Nanobody mutations against an MPN domain-containing protein, trial by trial

The target is an MPN domain-containing protein from Pseudomonadota.

Target sequence: MLFIQILPGQYQPAHNDDVIAEATHIYNQYLDRGTSLSSPIEAGKYIKLKLIAYEYEVFMVLFLDNQHRIISCDELFRGTINAANVYPREVVKAALLHNAAAVILAHNHPSGISEASQADISITEKLKSALDLVDITVLDHLVCGSDVYSLKEHGYL

Starting nanobody, numbered sequentially from its first residue: EVQLVESGGGLVQTGGSLRLSCTASGSTFSNLILGWYRQVPGTQYELVAGILDEDTKRYEDSVKGRFTISRDNAKNTLYLQMNSLKPEDTGMYYCAGIDEFTGKMSWGQGTQVTVSS

The two are predicted to dock like this:
């Protein structure tokens, strides 16, 4: 059990939100130093920390430069993730405004089911095609349930 | 299905200008994310410029400041204004578009641009 200091020498049990906030703070310090994440797994952990607190579906995009350094991590869509809620033009627009060279796509399933749905696969294909036109690489799409499911590791990218 | 037809290529002297046009038919033009590609002989296709809207464009580094991409949705036409042309700009130029809803990519037949010394 983790504890949080409230005053010098005084501690109370940390809530899950406190633990997540401290982990996110630590990762943000790495990003502020301009350190490139060493692998997609590290980017996935960062994205999972941002997504785990949401009790509804959100779609996030991690924008990366040519050296795979994080430019930004933006929440672009909320609600059930499908073709009606995810607009490729808005993802392309955000990527171009950030001057991204690559992206990692992510969304959560509050149910805890981490496997990608057919809708997840379909929107990933559409986003990849749209971003490829402007030379922006989709490195992965991560589905965050109880575990992280990588569409790239499962051959969909 | 979208049909794309390029025009405006030709022979031009170094330092000259050309304006390429790409007219689309058979689909909703405003749904397209559009770009110009080129192939220099013996090389792979490379993006020259891409456009989502007039505020959201991308240029290959070697053409920045010399080329301008634009689109006119009322005329279903994509443009590439090419200024200060160099021999290394010589190649076959292709209009390309992707329908954001279907993910289907379409290519034109290409227009030749030749820049003489």

The structures and binding outcomes described here were all computed by a structure prediction model; none was measured in a laboratory.

Trial 1. Two mutations are made in CDR2 of the parent, which here is the starting design: D to R at position 53 and R to E at position 58. The pair is predicted to impair binding, so the parent stays. In the parent, binder D53 sits only near target K93, while binder R58 packs against target L96 and V134 and its side chain hydrogen-bonds to the backbone of A100 and V134. In the variant the nanobody settles in a different pose, with R53 near target E42 and E58 against target Y46. Both mutations reverse a charge, which probably disfavors the original arrangement, but the trial cannot say which one matters more.

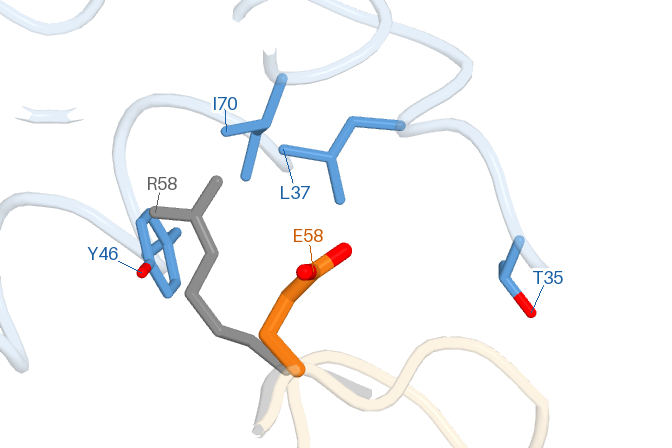
Close-up of R to E at position 58, with the old binder laid onto the new pose; the old side chain is gray, the new one orange, and target residues T35, L37, Y46 and I70 are blue. Each close-up shows one of several predicted models, with close polar atoms joined by dashes; only those that persist from model to model count as bonds in the text.

Trial 2. Two CDR3 positions change together: E to L at position 100 and M to K at position 105. The double mutant outperforms the parent in silico and becomes the new parent. The old E100 forms a salt bridge and a backbone-directed hydrogen bond with target R89; L100 keeps only the packing against R89. K105, like M105 before it, comes no more than close to target L133. Elsewhere, binder I33 exchanges V92 for V134, L52 adds V92, T56 adds L97, and R58 lets go of L96. Losing a salt bridge would not suggest a gain, and these contacts do not settle the matter. Perhaps an apolar side chain avoids the cost of burying a charge here, though the two mutations are not separated.

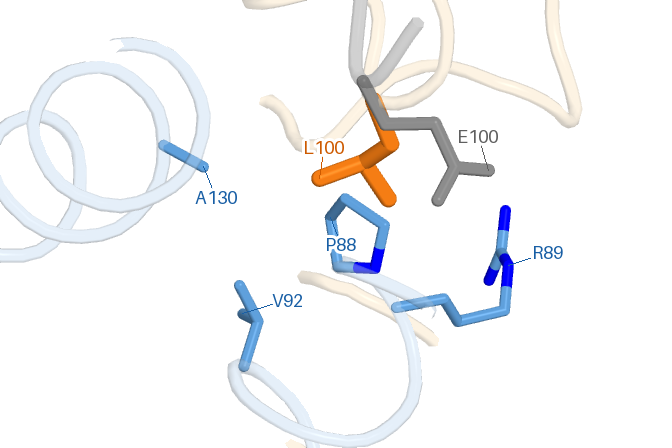
Close-up of E to L at position 100, with target residues P88, R89, V92 and A130.

Trial 3. A single mutation follows in CDR3, K to S at position 105. It is predicted to bind far worse, and the parent is kept. K105 makes only a marginal approach to target L133, so its contacts give little warning of so large an effect. With serine there, the model no longer places the nanobody reliably, and no new contacts can be read. Serine is both shorter than lysine and uncharged, and the loss of reach or positive charge may be what counts. Because this mutation is made alone, the predicted drop does belong to position 105.

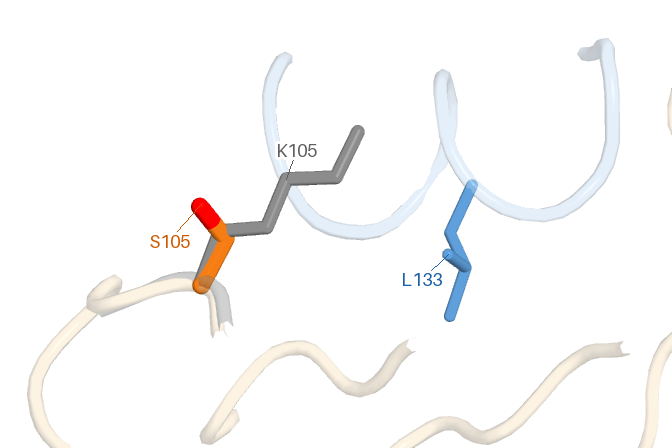
Close-up of K to S at position 105, with the variant laid onto the earlier design's pose and target residue L133 drawn.

Trial 4. This trial tests R to P at position 58, in CDR2. The variant underperforms the parent by a wide margin in silico and is dropped. In the current parent, the R58 side chain hydrogen-bonds to target N99 and to the backbone of A100 and V134, and it also packs on I136. The variant adopts a different pose, in which P58 lies against target T35 and Y46. A likely reason is that proline's side chain is apolar and cannot form hydrogen bonds, so everything polar that R58 supplies is lost. Here, too, the mutation stands alone, so the effect can be assigned to it.

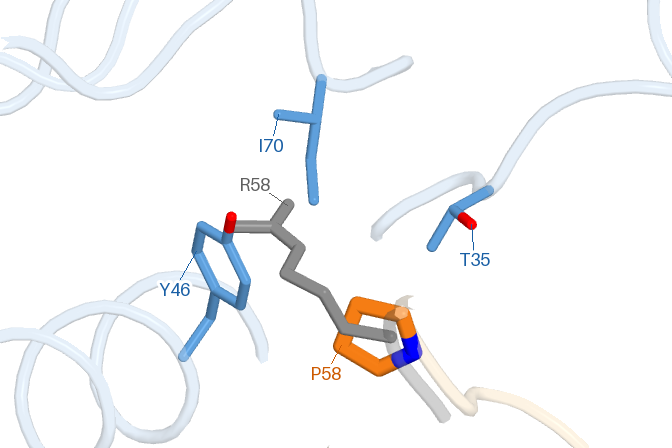
Close-up of R to P at position 58, with the old binder laid onto the new pose and target residues T35, Y46 and I70 drawn.

Trial 5. One mutation falls in CDR1, S to M at position 30, and one in CDR3, G to P at position 97. Together they are predicted to impair binding severely, and the parent remains. S30 holds target R89 through a hydrogen bond from its own backbone, not its side chain. G97 lies close to target L133 without packing firmly. The model gives no dependable placement for the variant, so the fate of these contacts is unknown. Proline stiffens a backbone where glycine leaves it flexible, which could disturb CDR3, but the methionine may contribute as well.

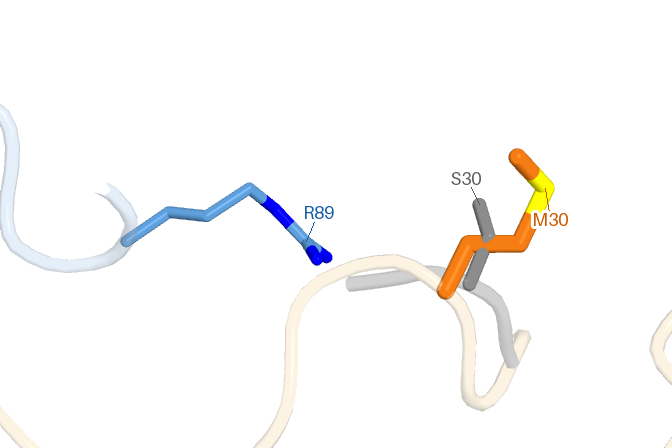
Close-up of S to M at position 30, with the variant laid onto the earlier design's pose and target residue R89 drawn.

Trial 6. Three mutations arrive at once: I to V at position 33 in CDR1, G to V at position 50 in CDR2, and L to D at position 100 in CDR3. The triple mutant is predicted to bind much worse than the parent, which is retained. In the parent, I33 packs on target A130, L133 and V134, L100 packs on R89, and G50 sits just short of V134. No trustworthy pose emerges for the variant. Valine is smaller than isoleucine and aspartate replaces an apolar side chain with a charged one, so a weaker apolar contact is a reasonable suspicion. The trial does not show which mutation does the damage.

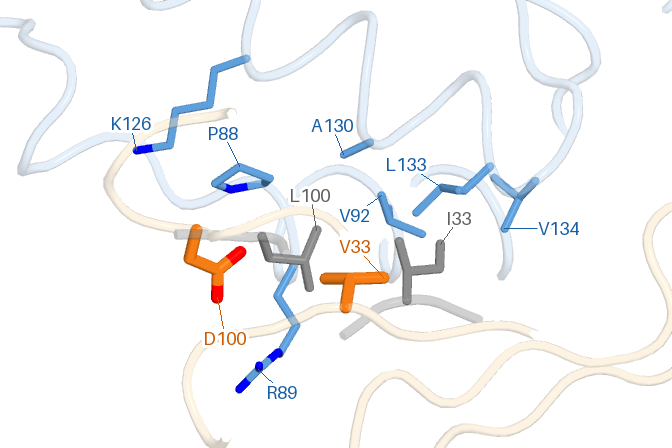
Close-up of L to D at position 100 and I to V at position 33, with target residues P88, R89, V92, K126, A130, L133 and V134.

Trial 7. The next set is L to Q at position 52 and D to M at position 55, both in CDR2, plus G to W at position 97 in CDR3. Binding is predicted to be far worse, and the parent is unchanged. L52 packs on target R89, V92 and K93, whereas D55 and G97 only come near L97 and L133 respectively. The variant's position on the target is not predicted with confidence. Glutamine puts a polar group where leucine offered an apolar one, a plausible cost, but the bulky tryptophan and the loss of D55's charge cannot be excluded.

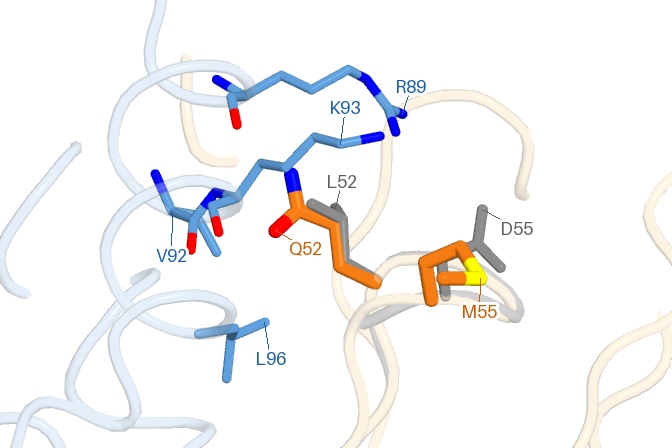
Close-up of L to Q at position 52 and D to M at position 55, with the variant laid onto the earlier design's pose and target residues R89, V92, K93 and L96 drawn.

Trial 8. Position 56 in CDR2 changes from T to A, with nothing else altered. The mutation is predicted to improve binding, and the variant becomes the parent. T56 packs on target K93, L96 and L97; the smaller A56 keeps only L96. The contact list therefore shrinks while the prediction improves, and it does not explain the result. One possibility is that alanine, having no hydroxyl, sits more comfortably beside the apolar L96. Since the mutation is isolated, the improvement itself can be credited to position 56.

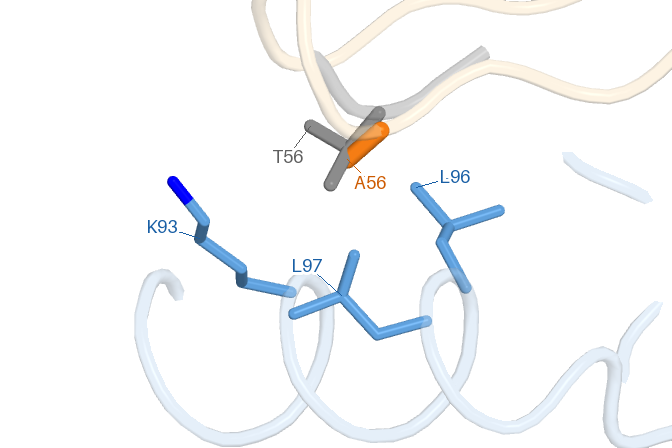
Close-up of T to A at position 56, with target residues K93, L96 and L97.

Trial 9. Two CDR2 mutations are paired: G to Q at position 50 and R to Y at position 58. In silico the pair falls far below the parent, which carries on. Q50 now packs on target V134, and Y58 packs on L96, N99 and A100, but R58's hydrogen bonds to N99 and to the backbone of A100 and V134 are gone. The pose shifts as well. Binder Y37 turns from the backbone of L133 to D135, S30 loses its bond to R89, and I33 leaves L133, while A56 gains K93. Tyrosine's aromatic packing apparently does not make up for the charge and hydrogen bonding of arginine, though Q50 may share the blame.

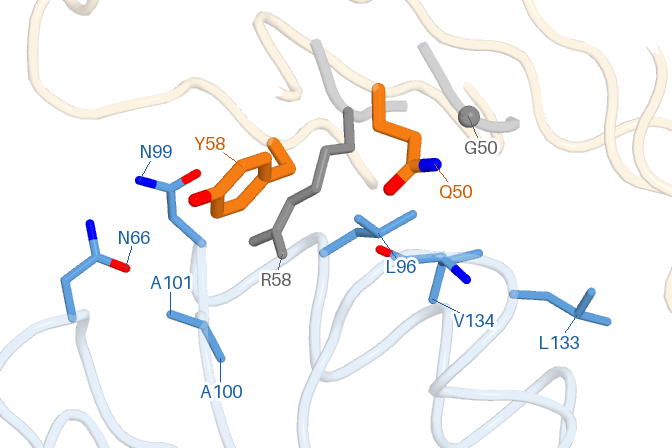
Close-up of R to Y at position 58 and G to Q at position 50, with target residues N66, L96, N99, A100, A101, L133 and V134.

Trial 10. The mutations are L to M at position 34 in CDR1, R to W at position 58 in CDR2, and I to L at position 98 in CDR3. This combination is predicted to impair binding strongly, so the parent holds its place. L34 is merely near target L133, R58 makes the hydrogen bonds already described, and I98 packs on S129, A130 and L133. The model offers no reliable pose to compare. Tryptophan is large, aromatic and uncharged, so it probably cannot stand in for R58, but with three mutations that remains a suspicion.

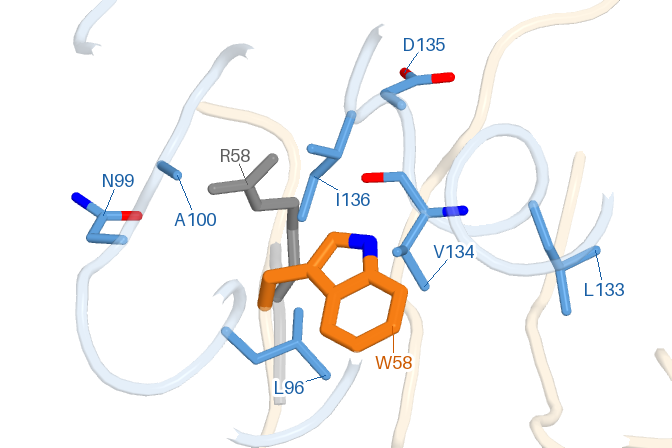
Close-up of R to W at position 58, with the variant laid onto the earlier design's pose and target residues L96, N99, A100, L133, V134, D135 and I136 drawn.

Trial 11. L to F at position 52 in CDR2 is combined with F to I at position 101 in CDR3. The variant is predicted to bind worse, and the parent is kept. F52 still packs on target R89 and K93 but loses V92. Position 101 keeps its hydrogen bond to K126, as it can, because that bond comes from the binder's backbone and not from the side chain that changed. Nearby, I33 trades V134 for V92 and A56 adds L97. The bulkier aromatic ring may fit less well than leucine at position 52, although a contribution from I101 is not ruled out.

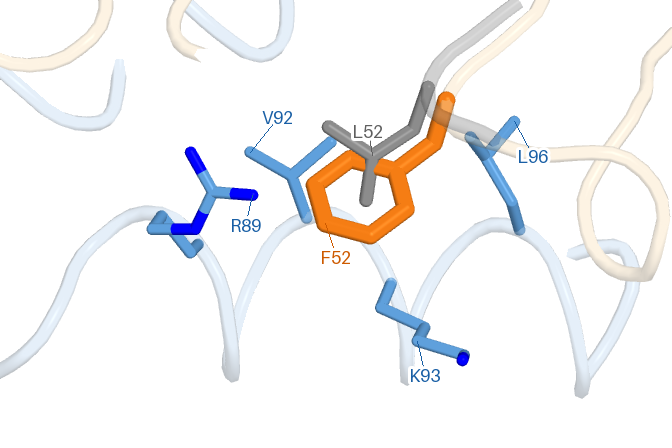
Close-up of L to F at position 52, with target residues R89, V92, K93 and L96.

Trial 12. One mutation is made in each CDR: I to L at position 33, R to K at position 58, and G to M at position 103. The triple mutant is predicted to bind better than the parent and replaces it. L33 packs on target V92, L133 and V134, adding V92 to what I33 touched. K58 gives up N99, A100 and I136 but hydrogen-bonds through its side chain to the backbone of V134 and D135. M103 packs on K126 and A130, where G103 only came near S129. K105 now packs on S129, while F101 loses its bond to K126. Added apolar contact from M103 is one plausible source of the gain, but the three mutations are not tested apart.

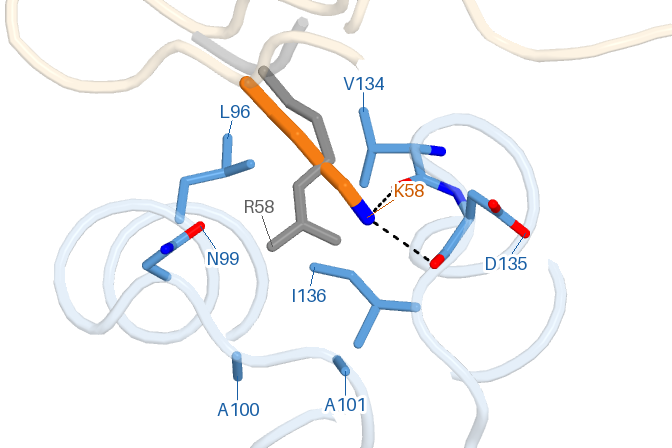
Close-up of R to K at position 58, with target residues L96, N99, A100, A101, V134, D135 and I136.

Trial 13. Position 56 is revisited, this time with A to W. The mutation is predicted to impair binding, and the parent stays. Taken by itself, W56 looks well connected: it packs on target L96 and V134 and its side chain hydrogen-bonds to the backbone of L96, whereas A56 packs on L96 alone. The cost appears next door, where binder L52 loses V92 and D53 loses its salt bridge with K93. The likely reading is that a side chain this large disturbs its CDR2 neighbors more than its own contacts repay.

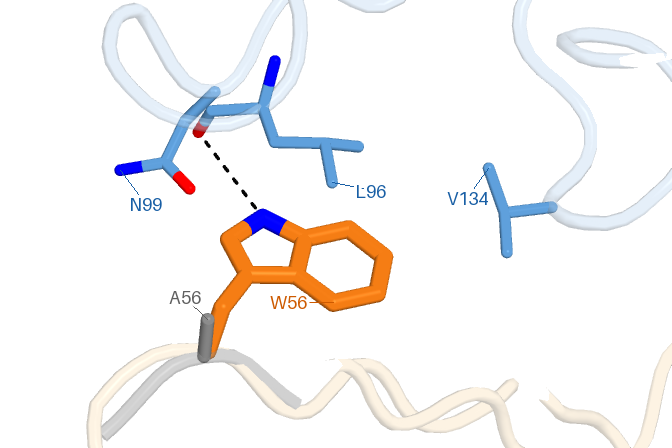
Close-up of A to W at position 56, with the old binder laid onto the new pose and target residues L96, N99 and V134 drawn.

Trial 14. The mutations are L to Y at position 33 in CDR1, A to F at position 56 in CDR2, and M to E at position 103 in CDR3. The set is predicted to bind far worse, leaving the parent in place. In the parent, L33 packs on target V92, L133 and V134, A56 on L96, and M103 on K126 and A130. No confident placement is available for the variant. Tyrosine brings a polar hydroxyl to a mostly apolar patch, which may be unfavorable, but F56 and E103 are equally open to suspicion.

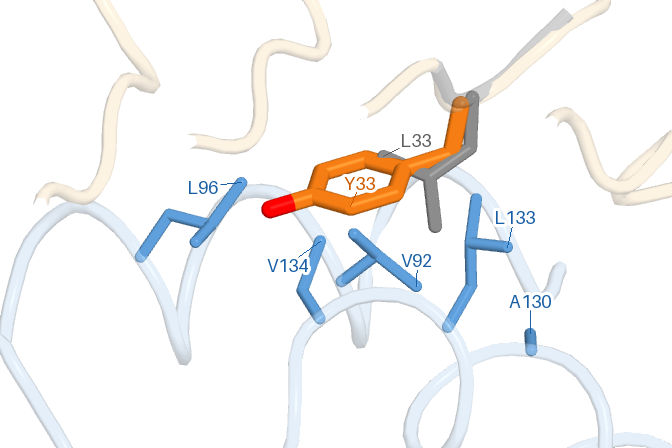
Close-up of L to Y at position 33, with the variant laid onto the earlier design's pose and target residues V92, L96, A130, L133 and V134 drawn.

Trial 15. Three CDR3 positions change: G to L at 97, L to Q at 100, and K to L at 105. The variant underperforms the parent heavily in silico and is not carried forward. G97 lies near target L133, L100 packs on R89, and K105 packs on S129. Once more the predicted pose is too uncertain to show what replaces these contacts. The mutations take an apolar side chain from position 100 and a positive charge from position 105, and either loss could hurt, as could the extra bulk at position 97.

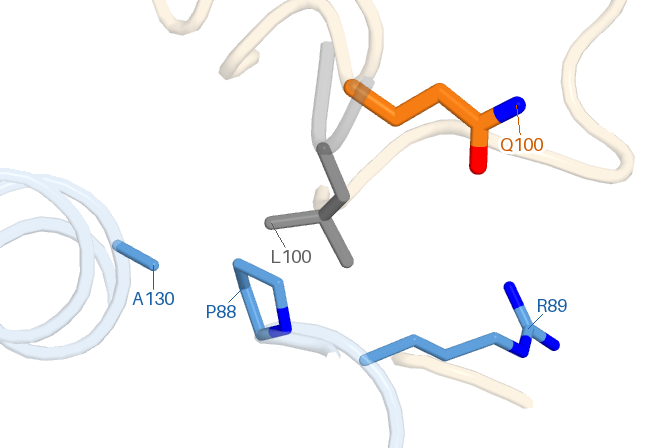
Close-up of L to Q at position 100, with the variant laid onto the earlier design's pose and target residues P88, R89 and A130 drawn.

Trial 16. A single CDR1 mutation, T to I at position 28, is tried. Predicted binding is essentially unchanged, and the parent is retained. Neither T28 nor I28 makes a lasting contact with the target. That fits the flat result: exchanging a polar side chain for an apolar one should matter little where the target is out of reach.

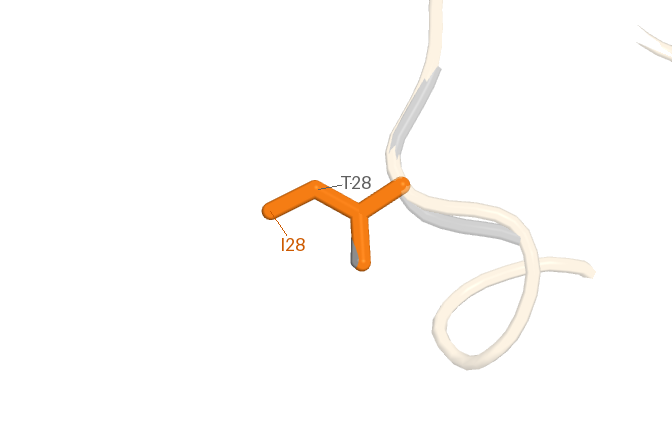
Close-up of T to I at position 28, where no target residue is close enough to be drawn.

Trial 17. I to L at position 98, in CDR3, is tested alone. It is predicted to bind about as well as the parent, which is not replaced. I98 packs on target S129, A130 and L133; L98 keeps S129 and A130 but loses L133. The two side chains are apolar and of equal size, which probably explains why the exchange is tolerated.

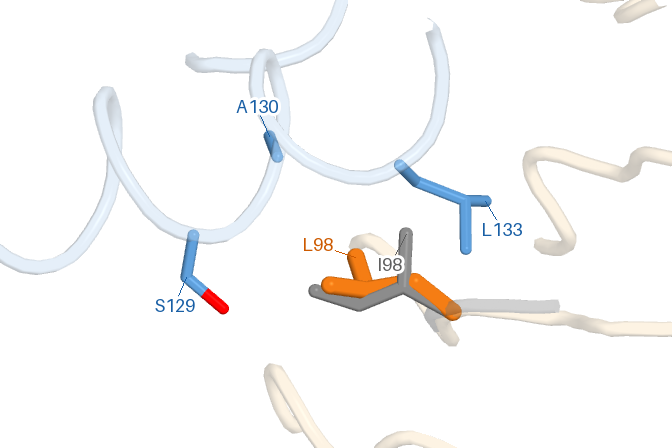
Close-up of I to L at position 98, with target residues S129, A130 and L133.

The best design is therefore the variant from trial 12, predicted to bind far better than the starting nanobody. It carries L33, A56, K58, L100, M103 and K105.

Final sequence: EVQLVESGGGLVQTGGSLRLSCTASGSTFSNLLLGWYRQVPGTQYELVAGILDEDAKKYEDSVKGRFTISRDNAKNTLYLQMNSLKPEDTGMYYCAGIDLFTMKKSWGQGTQVTVSS

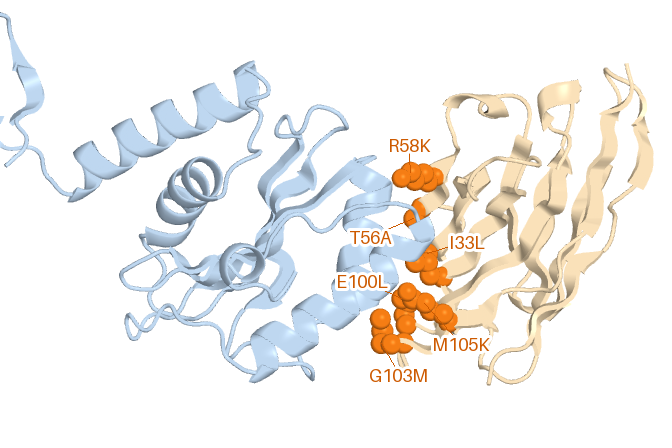
The whole final complex, with the target in pale blue, the binder in pale orange, and the side chains that differ from the start as orange spheres.

What does this target want from a binder? The predictions favor an apolar core with a few well-placed polar contacts around it. At position 33, isoleucine or leucine suits target V92, L133 and V134; valine and tyrosine appear only in combinations that fail. Leucine at 52 packs on R89, V92 and K93, and neither phenylalanine nor glutamine does better in the sets tested. Position 98 accepts isoleucine or leucine against S129 and A130. Leucine at 100 and methionine at 103 belong to improved combinations, though their separate shares are unknown.

Position 58 calls for a long, positively charged side chain that can hydrogen-bond to the target's backbone around V134. Arginine and lysine both serve; proline fails alone, and glutamate, tyrosine and tryptophan fail in company. Lysine at 105 is worth keeping, since serine alone is predicted to be very costly. Aspartate at 53 forms salt bridges with target R89 and K93 in the final model, and the one set that reverses its charge does worse.

Small side chains also have their place. Alanine at 56 is favored over threonine and over tryptophan, each compared directly. Glycine at 50 and 97 is best left alone, because every set that replaces either one is predicted to be far worse, even if none proves the glycine responsible. The broader caution is that more contacts do not guarantee a better prediction: A56 improves on its parent with fewer, and W56 falls short with more of its own.